Tuning an antibody Fv against a predicted DNA-binding protein from Oscillospiraceae

The starting design was an antibody Fv with its heavy chain (HC) resting on a helix of the target and its light chain (LC) reaching neighboring loops and strands. The target was a predicted Oscillospiraceae protein with a PD1-like DNA-binding motif. All structures and effects described here came from a prediction model, and none was measured.

Target sequence: MPAIMNHKIGRLLAIRLGPGEDLLRGILESCQKYDFQNAALLSGIGSLKEVRIFNECLMSTTGEEIVYGYDQEPRAWGGRQGVMELCSVKGTVYTSPNGKSTHDLHVAFSNSAGTVLGGRLAEGSLVNLTAEIVIGELL

Starting design: VH: QVQLVQSGAEVKKPGESVKVSCKASGYTFTGYIMHWVRQAPGQGLEWMGWIKPHNGKTQYNEKFKGRVTITADKSTSTAYMELSSLRSEDTAVYYCARGFFEYDYWGQGTTVTVSS VL: DIQMTQSPSSLSASVGDRVTITCKASQNIDRDLAWYQQKPGKAPKLLISSASRLASGVPSRFSGSGSGTDFTLTISSLQPEDFATYFCQQYYTVPSTFGQGTKVEIK

Predicted starting complex, target first:
Amino acid sequence: MPAIMNHKIGRLLAIRLGPGEDLLRGILESCQKYDFQNAALLSGIGSLKEVRIFNECLMSTTGEEIVYGYDQEPRAWGGRQGVMELCSVKGTVYTSPNGKSTHDLHVAFSNSAGTVLGGRLAEGSLVNLTAEIVIGELL
Amino acid sequence: QVQLVQSGAEVKKPGESVKVSCKASGYTFTGYIMHWVRQAPGQGLEWMGWIKPHNGKTQYNEKFKGRVTITADKSTSTAYMELSSLRSEDTAVYYCARGFFEYDYWGQGTTVTVSS
Amino acid sequence: DIQMTQSPSSLSASVGDRVTITCKASQNIDRDLAWYQQKPGKAPKLLISSASRLASGVPSRFSGSGSGTDFTLTISSLQPEDFATYFCQQYYTVPSTFGQGTKVEIK
Repeated sequence: MPAIMNHKIGRLLAIRLGPGEDLLRGILESCQKYDFQNAALLSGIGSLKEVRIFNECLMSTTGEEIVYGYDQEPRAWGGRQGVMELCSVKGTVYTSPNGKSTHDLHVAFSNSAGTVLGGRLAEGSLVNLTAEIVIGELL
Repeated sequence: QVQLVQSGAEVKKPGESVKVSCKASGYTFTGYIMHWVRQAPGQGLEWMGWIKPHNGKTQYNEKFKGRVTITADKSTSTAYMELSSLRSEDTAVYYCARGFFEYDYWGQGTTVTVSS
Repeated sequence: DIQMTQSPSSLSASVGDRVTITCKASQNIDRDLAWYQQKPGKAPKLLISSASRLASGVPSRFSGSGSGTDFTLTISSLQPEDFATYFCQQYYTVPSTFGQGTKVEIK
């Protein structure tokens, strides 16, 4: 039996994040500012210069973040910083009545070779030029 | 540059009320949440509540429920915290602090002394 | 409410020492933890957010780690200006709560 939650659409937020801004923090802070206690990401696209994700499908058994793009030591990683296309950021943000805030956000992004990768969005994923995100309030 | 300037020290008697102000500058006042945190002498920090200046919504620590009122005046970029029915254990330094989650800027603190 | 327990409550160290302060939450708080530095007579200053994110203008000798319930603040090479009391804060749920503080004294 599926768990079913019947919602109505409330307000919409369209936000634009600029260079160097943190994708996850920008989404969470916008929801907090406007009291979006229960929110769904309806659209999210842009470009990223660094992506941090969790992804068990890449055989990571440690629970550590996987980092794409510029790292803290470019020469140790081949000296290359790639710009990536943010193809999608989707998921939900929830703040309970007692103030507990949780989120479940996933990204799909592509590299310069056209390979699409993805996983659960982690803090430290940085916008290259812009990220444009539409957030819907669930009532 | 972000600055939070609080009103001066206050000496009160038990049963009285105190209202502390926090004037913000250097940022869009309605763009952030304002918190109030206190620190009793030789003690740690204790969160009292917050206000969202853009709509006036508040949330209070249940410990202070009924005694604390937090307000904001958008026209002067000033937040206020009022604590009523003061007791000697309310003697503390009261801080305003800005942030959605962590507090990245703090006021200088306002010492409130409650003595019989 | 979520209790935050710091240890040690105080320590003495020499300039250049590596200093480690721990903070334990009474329940899982994910990575919703901040560290603050407070000097006598001054307001707290943010050092670290989200367990490990260094705040702007904070020297790189400060670092944070941990998730869940166990968190650590590390000063890799103690400097004279690091003489202060350090607090952790959880912002996972209301009310936000702080550790009791760790006083760092220079020998």

Numbering is sequential along each chain, and residues without an HC or LC label belong to the target. In CDR-H3, HC Phe100 and HC Phe101 lay against the helix between Leu28 and Lys33, while HC Glu102 formed a salt bridge with Arg25. In CDR-H2, HC Lys52 and HC Lys57 paired with Asp35, and HC His54 rested on Lys33 and Tyr34. CDR-L2 met Glu123, and CDR-L3 met Asn98 and Lys100.

The first mutant had valine in place of HC Phe100 and lysine in place of LC Arg53. Relative to the start, it greatly weakened the predicted association. The phenylalanine had covered Glu29, Gln32 and Lys33, and the arginine had paired with Glu123. Valine covers less surface and lysine has less reach, but with no reliable pose for the mutant, neither could be singled out.

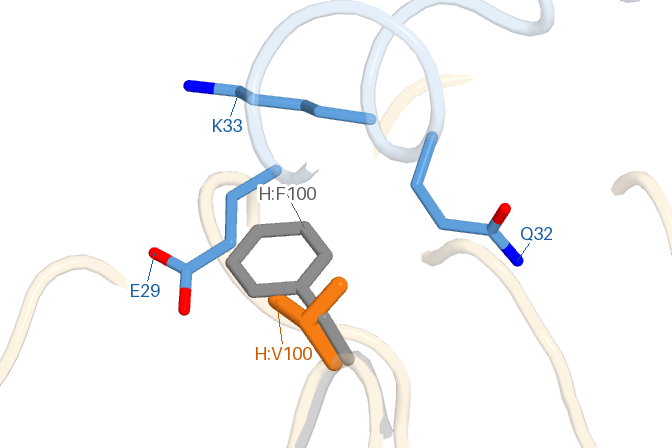
Valine in place of HC Phe100, overlaid on the earlier pose by Glu29, Gln32 and Lys33, with the old side chain gray, the new one orange and target residues blue. These views use one predicted model apiece and draw its polar contacts as dashes; only those that persist from model to model count as bonds in the text.

With leucine in place of HC Lys57 and tryptophan in place of HC Glu102, computed affinity fell far below that of the start. The old side chains had formed salt bridges with Asp35 and Arg25, respectively. Neither neutral replacement could do that, which may explain why no convincing complex emerged.

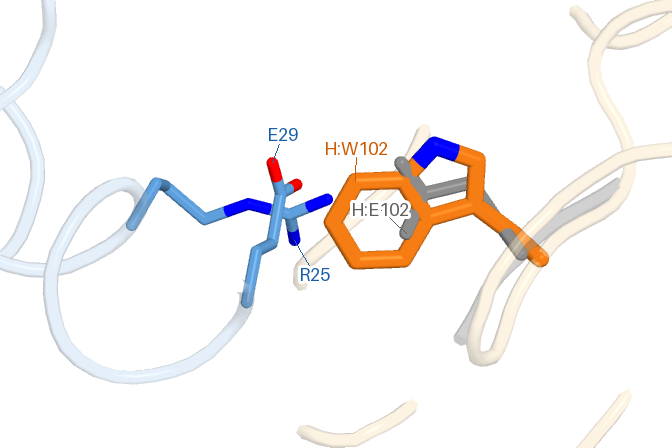
Tryptophan in place of HC Glu102, overlaid on the earlier pose near Arg25 and Glu29.

Once tyrosine was in place of HC Lys52, predicted affinity was much lower. The lysine had both paired with Asp35 and hydrogen-bonded to the Gln32 backbone. The mutant's pose was uncertain, but a rigid, uncharged ring was probably a poor stand-in for a flexible amine at the end of the helix.

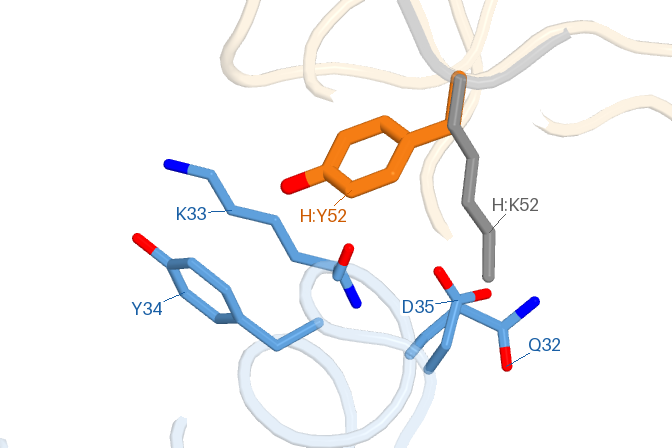
Tyrosine in place of HC Lys52, overlaid on the earlier pose beside Gln32, Lys33, Tyr34 and Asp35.

Tryptophan in place of HC Gly31, together with leucine in place of HC Phe100, sharply weakened the modelled association and left no dependable pose. The glycine, in CDR-H1, had only grazed Lys33. Tryptophan may have crowded that spot, or leucine may have covered the helix less well than a flat ring.

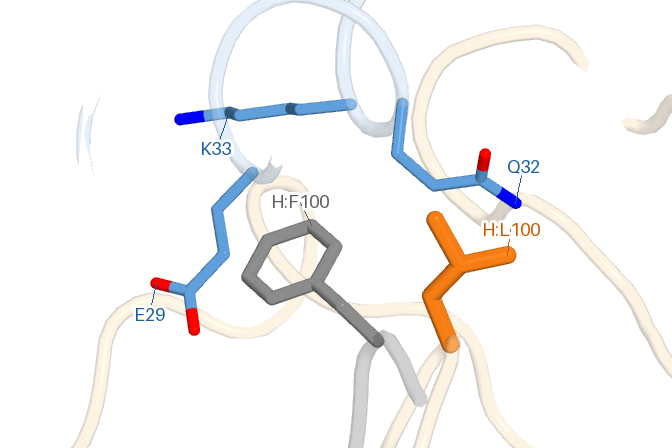
Leucine in place of HC Phe100, overlaid on the earlier pose against Glu29, Gln32 and Lys33.

The next mutant had serine in place of HC Asn55 and phenylalanine in place of LC Arg53, and its affinity in silico declined steeply. The asparagine, in CDR-H2, had made only glancing contact with Asp35. Losing the arginine's bridge to Glu123 was a possible cause, though the model could not place this mutant well enough to tell.

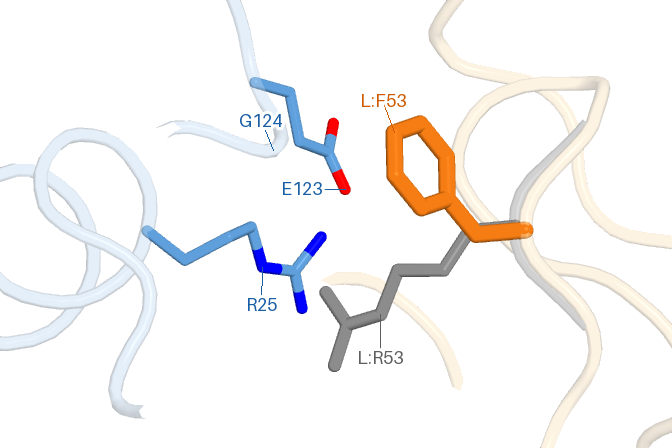
Phenylalanine in place of LC Arg53, overlaid on the earlier pose near Arg25, Glu123 and Gly124.

With aspartate in place of HC Gly31, predicted affinity was higher, and this mutant became the best design so far. Where glycine had hardly reached Lys33, aspartate formed a salt bridge with it. The short acid apparently supplied a missing charge partner at the edge of the interface.

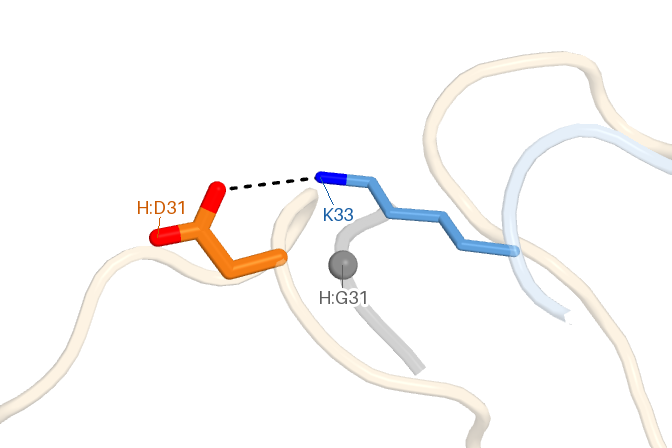
Aspartate in place of HC Gly31, shown with Lys33.

On that background, isoleucine in place of HC Phe101 and histidine in place of LC Arg53 greatly weakened the computed association. The ring had sat on Leu28, Glu29 and Gln32, and the arginine had bridged to Glu123. No trustworthy pose remained, perhaps because branched isoleucine fitted the helix poorly or because histidine is short and mostly neutral.

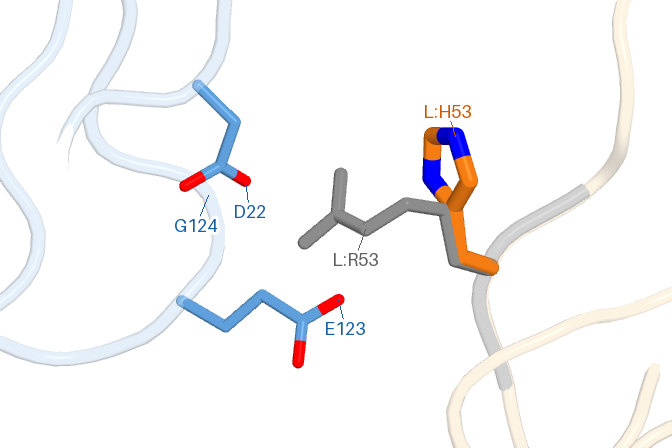
Histidine in place of LC Arg53, overlaid on the earlier pose near Asp22, Glu123 and Gly124.

For the mutant with serine in place of HC Lys52 and aspartate in place of HC Glu102, modelled affinity dropped far below the best design so far. Serine lacked the charge and length that had let lysine engage Gln32, Lys33 and Asp35, while aspartate shortened the acid facing Arg25. Without a credible pose, their contributions could not be separated.

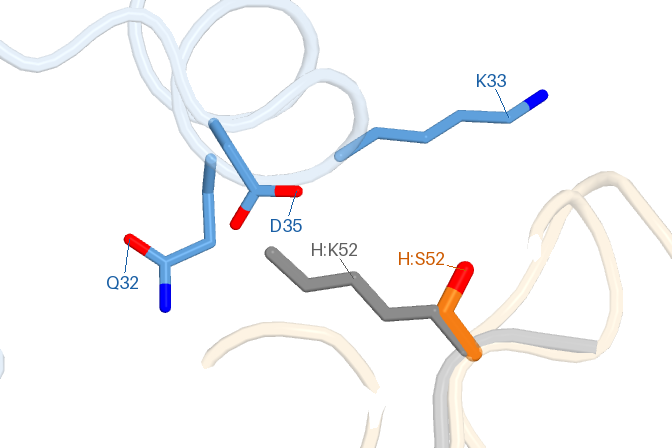
Serine in place of HC Lys52, overlaid on the earlier pose by Gln32, Lys33 and Asp35.

When arginine went in place of HC Lys52, again with aspartate in place of HC Glu102, predicted affinity was also much lower. Arginine kept a positive charge for Asp35, yet the complex was poorly defined. Its broader tip may not have suited the lysine's niche, although the accompanying aspartate could have been responsible.

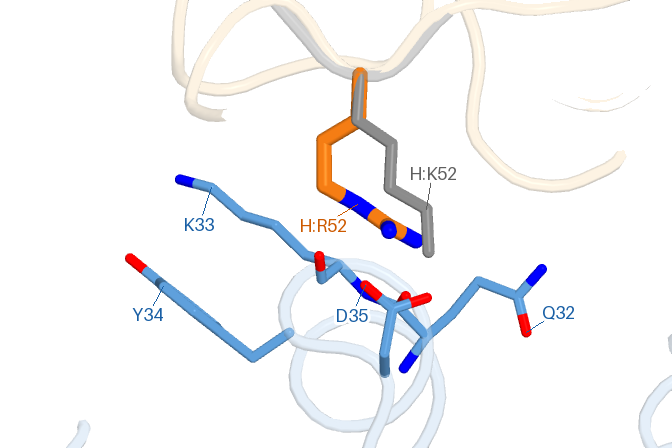
Arginine in place of HC Lys52, overlaid on the earlier pose beside Gln32, Lys33, Tyr34 and Asp35.

Aspartate in place of HC Phe101, on its own, severely weakened the predicted association. The mutant had no reliable pose, but the substitution removed the ring covering Leu28 and brought an acid to a position facing Glu29. That patch seemed to need a broad nonpolar partner.

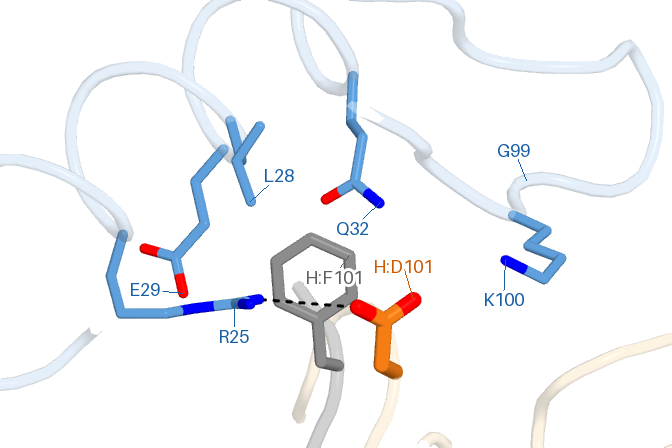
Aspartate in place of HC Phe101, with Arg25, Leu28, Glu29, Gln32, Gly99 and Lys100.

With proline in place of HC Phe100 and histidine in place of HC Phe101, computed affinity declined steeply, and the placement was again uncertain. Both phenyl rings that had covered the helix were gone. Proline may also have distorted the loop, and histidine offered a smaller, more polar face to Leu28.

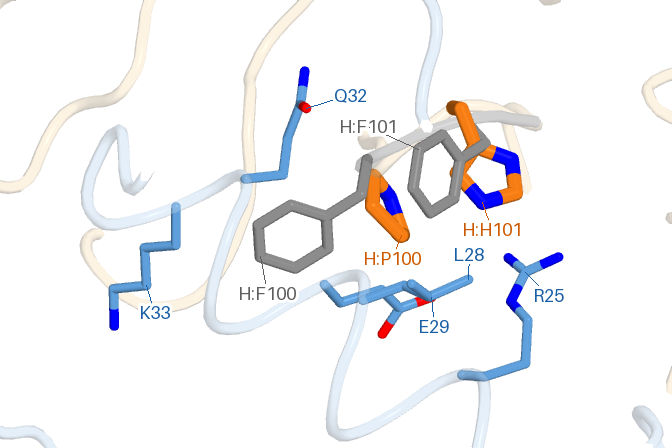
Proline in place of HC Phe100 and histidine in place of HC Phe101, overlaid on the earlier pose along Arg25, Leu28, Glu29, Gln32 and Lys33.

Once asparagine was in place of HC Tyr32 and lysine in place of LC Asp32, predicted affinity was higher, and both were carried forward. HC position 32 had no lasting target contact before or after. In CDR-L1, the lysine reached the Ser101 backbone with a hydrogen bond the aspartate had not made. Elsewhere, HC Glu102 lost an unfavorable approach to Glu29, and LC Ser50 lost a hydrogen bond to Arg25. The lysine offered the more visible explanation, but neither substitution was tested alone.

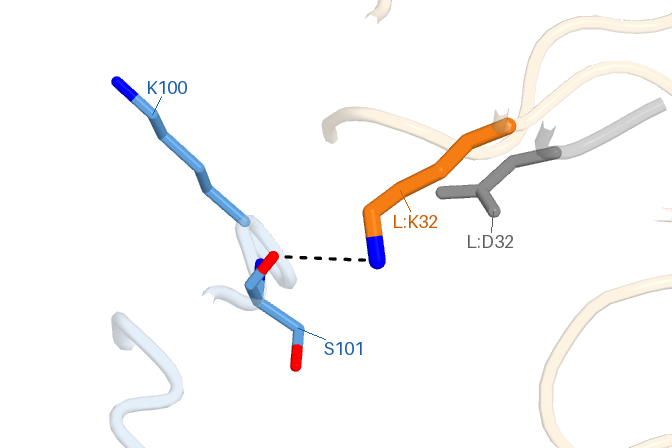
Lysine in place of LC Asp32, shown with Lys100 and Ser101.

Tyrosine in place of LC Arg53 and aspartate in place of LC Tyr92 left the modelled association about the same, so neither was kept. The arginine had by then been pairing with Glu65 while lying close to the like-charged Arg52. Tyrosine avoided that repulsion, reached Glu65 by a hydrogen bond instead and retained the contacts with Glu123. The aspartate traded packing and a hydrogen bond on Lys100 for a salt bridge and a backbone hydrogen bond. LC Asp30 also paired with Lys100, but LC Lys32 came near that same positive charge, and HC Gln59 lost its bond to Pro97. Gains and losses may have cancelled.

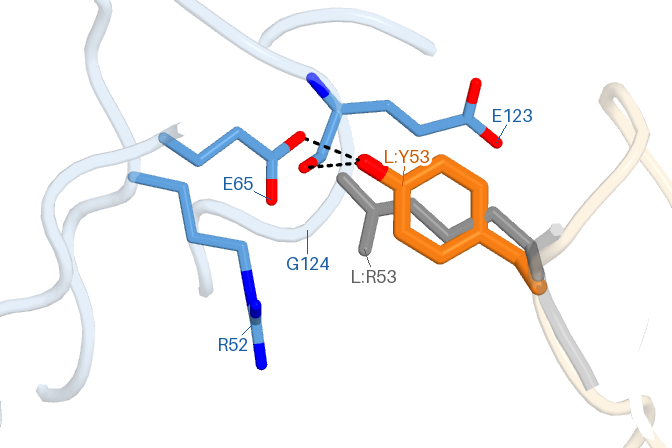
Tyrosine in place of LC Arg53, among Arg52, Glu65, Glu123 and Gly124.

The mutant with aspartate in place of HC Glu102 and tryptophan in place of LC Arg53 had far lower affinity in silico than the best design so far. The shorter acid still bridged to Arg25. Tryptophan lay against Glu123 and Gly124 but lost the arginine's polar bonds to Glu65 and the Glu123 backbone, both of which tyrosine had reached. That loss may have mattered, and new LC contacts with Phe54, His103 and Glu123 did not make up the deficit.

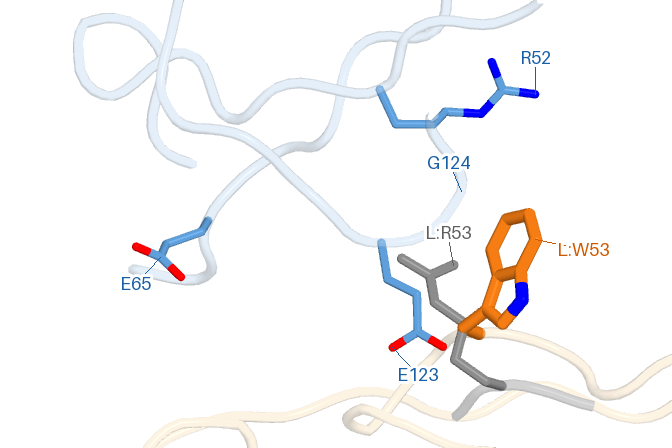
Tryptophan in place of LC Arg53, among Arg52, Glu65, Glu123 and Gly124.

With glycine back in place of HC Asp31 and leucine in place of HC Phe100, predicted affinity was much lower and no stable placement was found. This removed both the salt bridge to Lys33 and the ring beside it. Since the starting design had docked with glycine there, leucine was the stronger suspect.

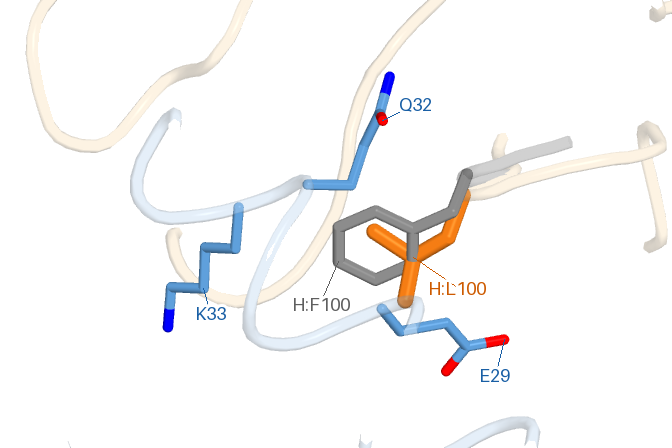
Leucine in place of HC Phe100, overlaid on the earlier pose next to Glu29, Gln32 and Lys33.

Lysine in place of LC Ser52 and aspartate in place of LC Tyr92 strengthened the predicted association, and both were kept. The serine had made no persistent contact, whereas lysine reached salt bridges with Glu64 and Glu65. The aspartate again replaced tyrosine's contacts on Lys100 with a salt bridge and a backbone hydrogen bond. LC Thr93 settled against Asn98, though LC Lys32 approached Lys100. Both new charges met opposite ones, which plausibly explained the gain, but their shares were unknown.

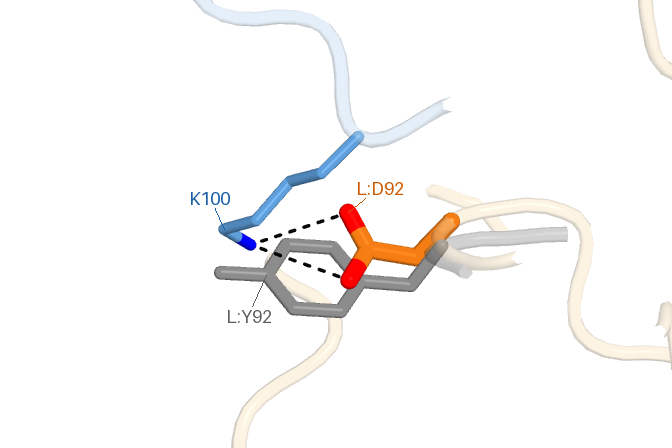
Aspartate in place of LC Tyr92, shown with Lys100.

That mutant was the best overall, with a confidently modelled interface and a predicted affinity far above the start. It carried HC Asp31, HC Asn32, LC Lys32, LC Lys52 and LC Asp92.

Final design: VH: QVQLVQSGAEVKKPGESVKVSCKASGYTFTDNIMHWVRQAPGQGLEWMGWIKPHNGKTQYNEKFKGRVTITADKSTSTAYMELSSLRSEDTAVYYCARGFFEYDYWGQGTTVTVSS VL: DIQMTQSPSSLSASVGDRVTITCKASQNIDRKLAWYQQKPGKAPKLLISSAKRLASGVPSRFSGSGSGTDFTLTISSLQPEDFATYFCQQYDTVPSTFGQGTKVEIK

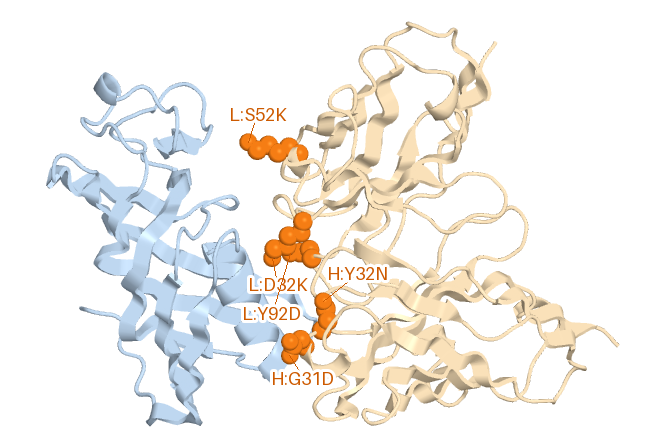
The whole final complex, with the target pale blue, the binder pale orange and the side chains that differ from the start as orange spheres.

For this target, the predictions favored an aromatic center surrounded by matched charges. HC Phe100 and HC Phe101 covered the helix, HC Lys52 and HC Lys57 met Asp35, and HC Glu102 met Arg25. Every mutant that altered one of these fared far worse, although only HC positions 52 and 101 were changed alone. At LC position 53, the better models had a long side chain able to hydrogen-bond near Glu123 and Glu65.

The predictions also favored adding partners at the rim, most clearly a short acid at HC position 31 for Lys33. Lysine at LC position 52 for Glu64 and Glu65, lysine at LC position 32 for the Ser101 backbone and aspartate at LC position 92 for Lys100 each helped only as far as paired substitutions could show. The things to avoid were shrinking or charging the central rings and stripping out the established charges around the helix.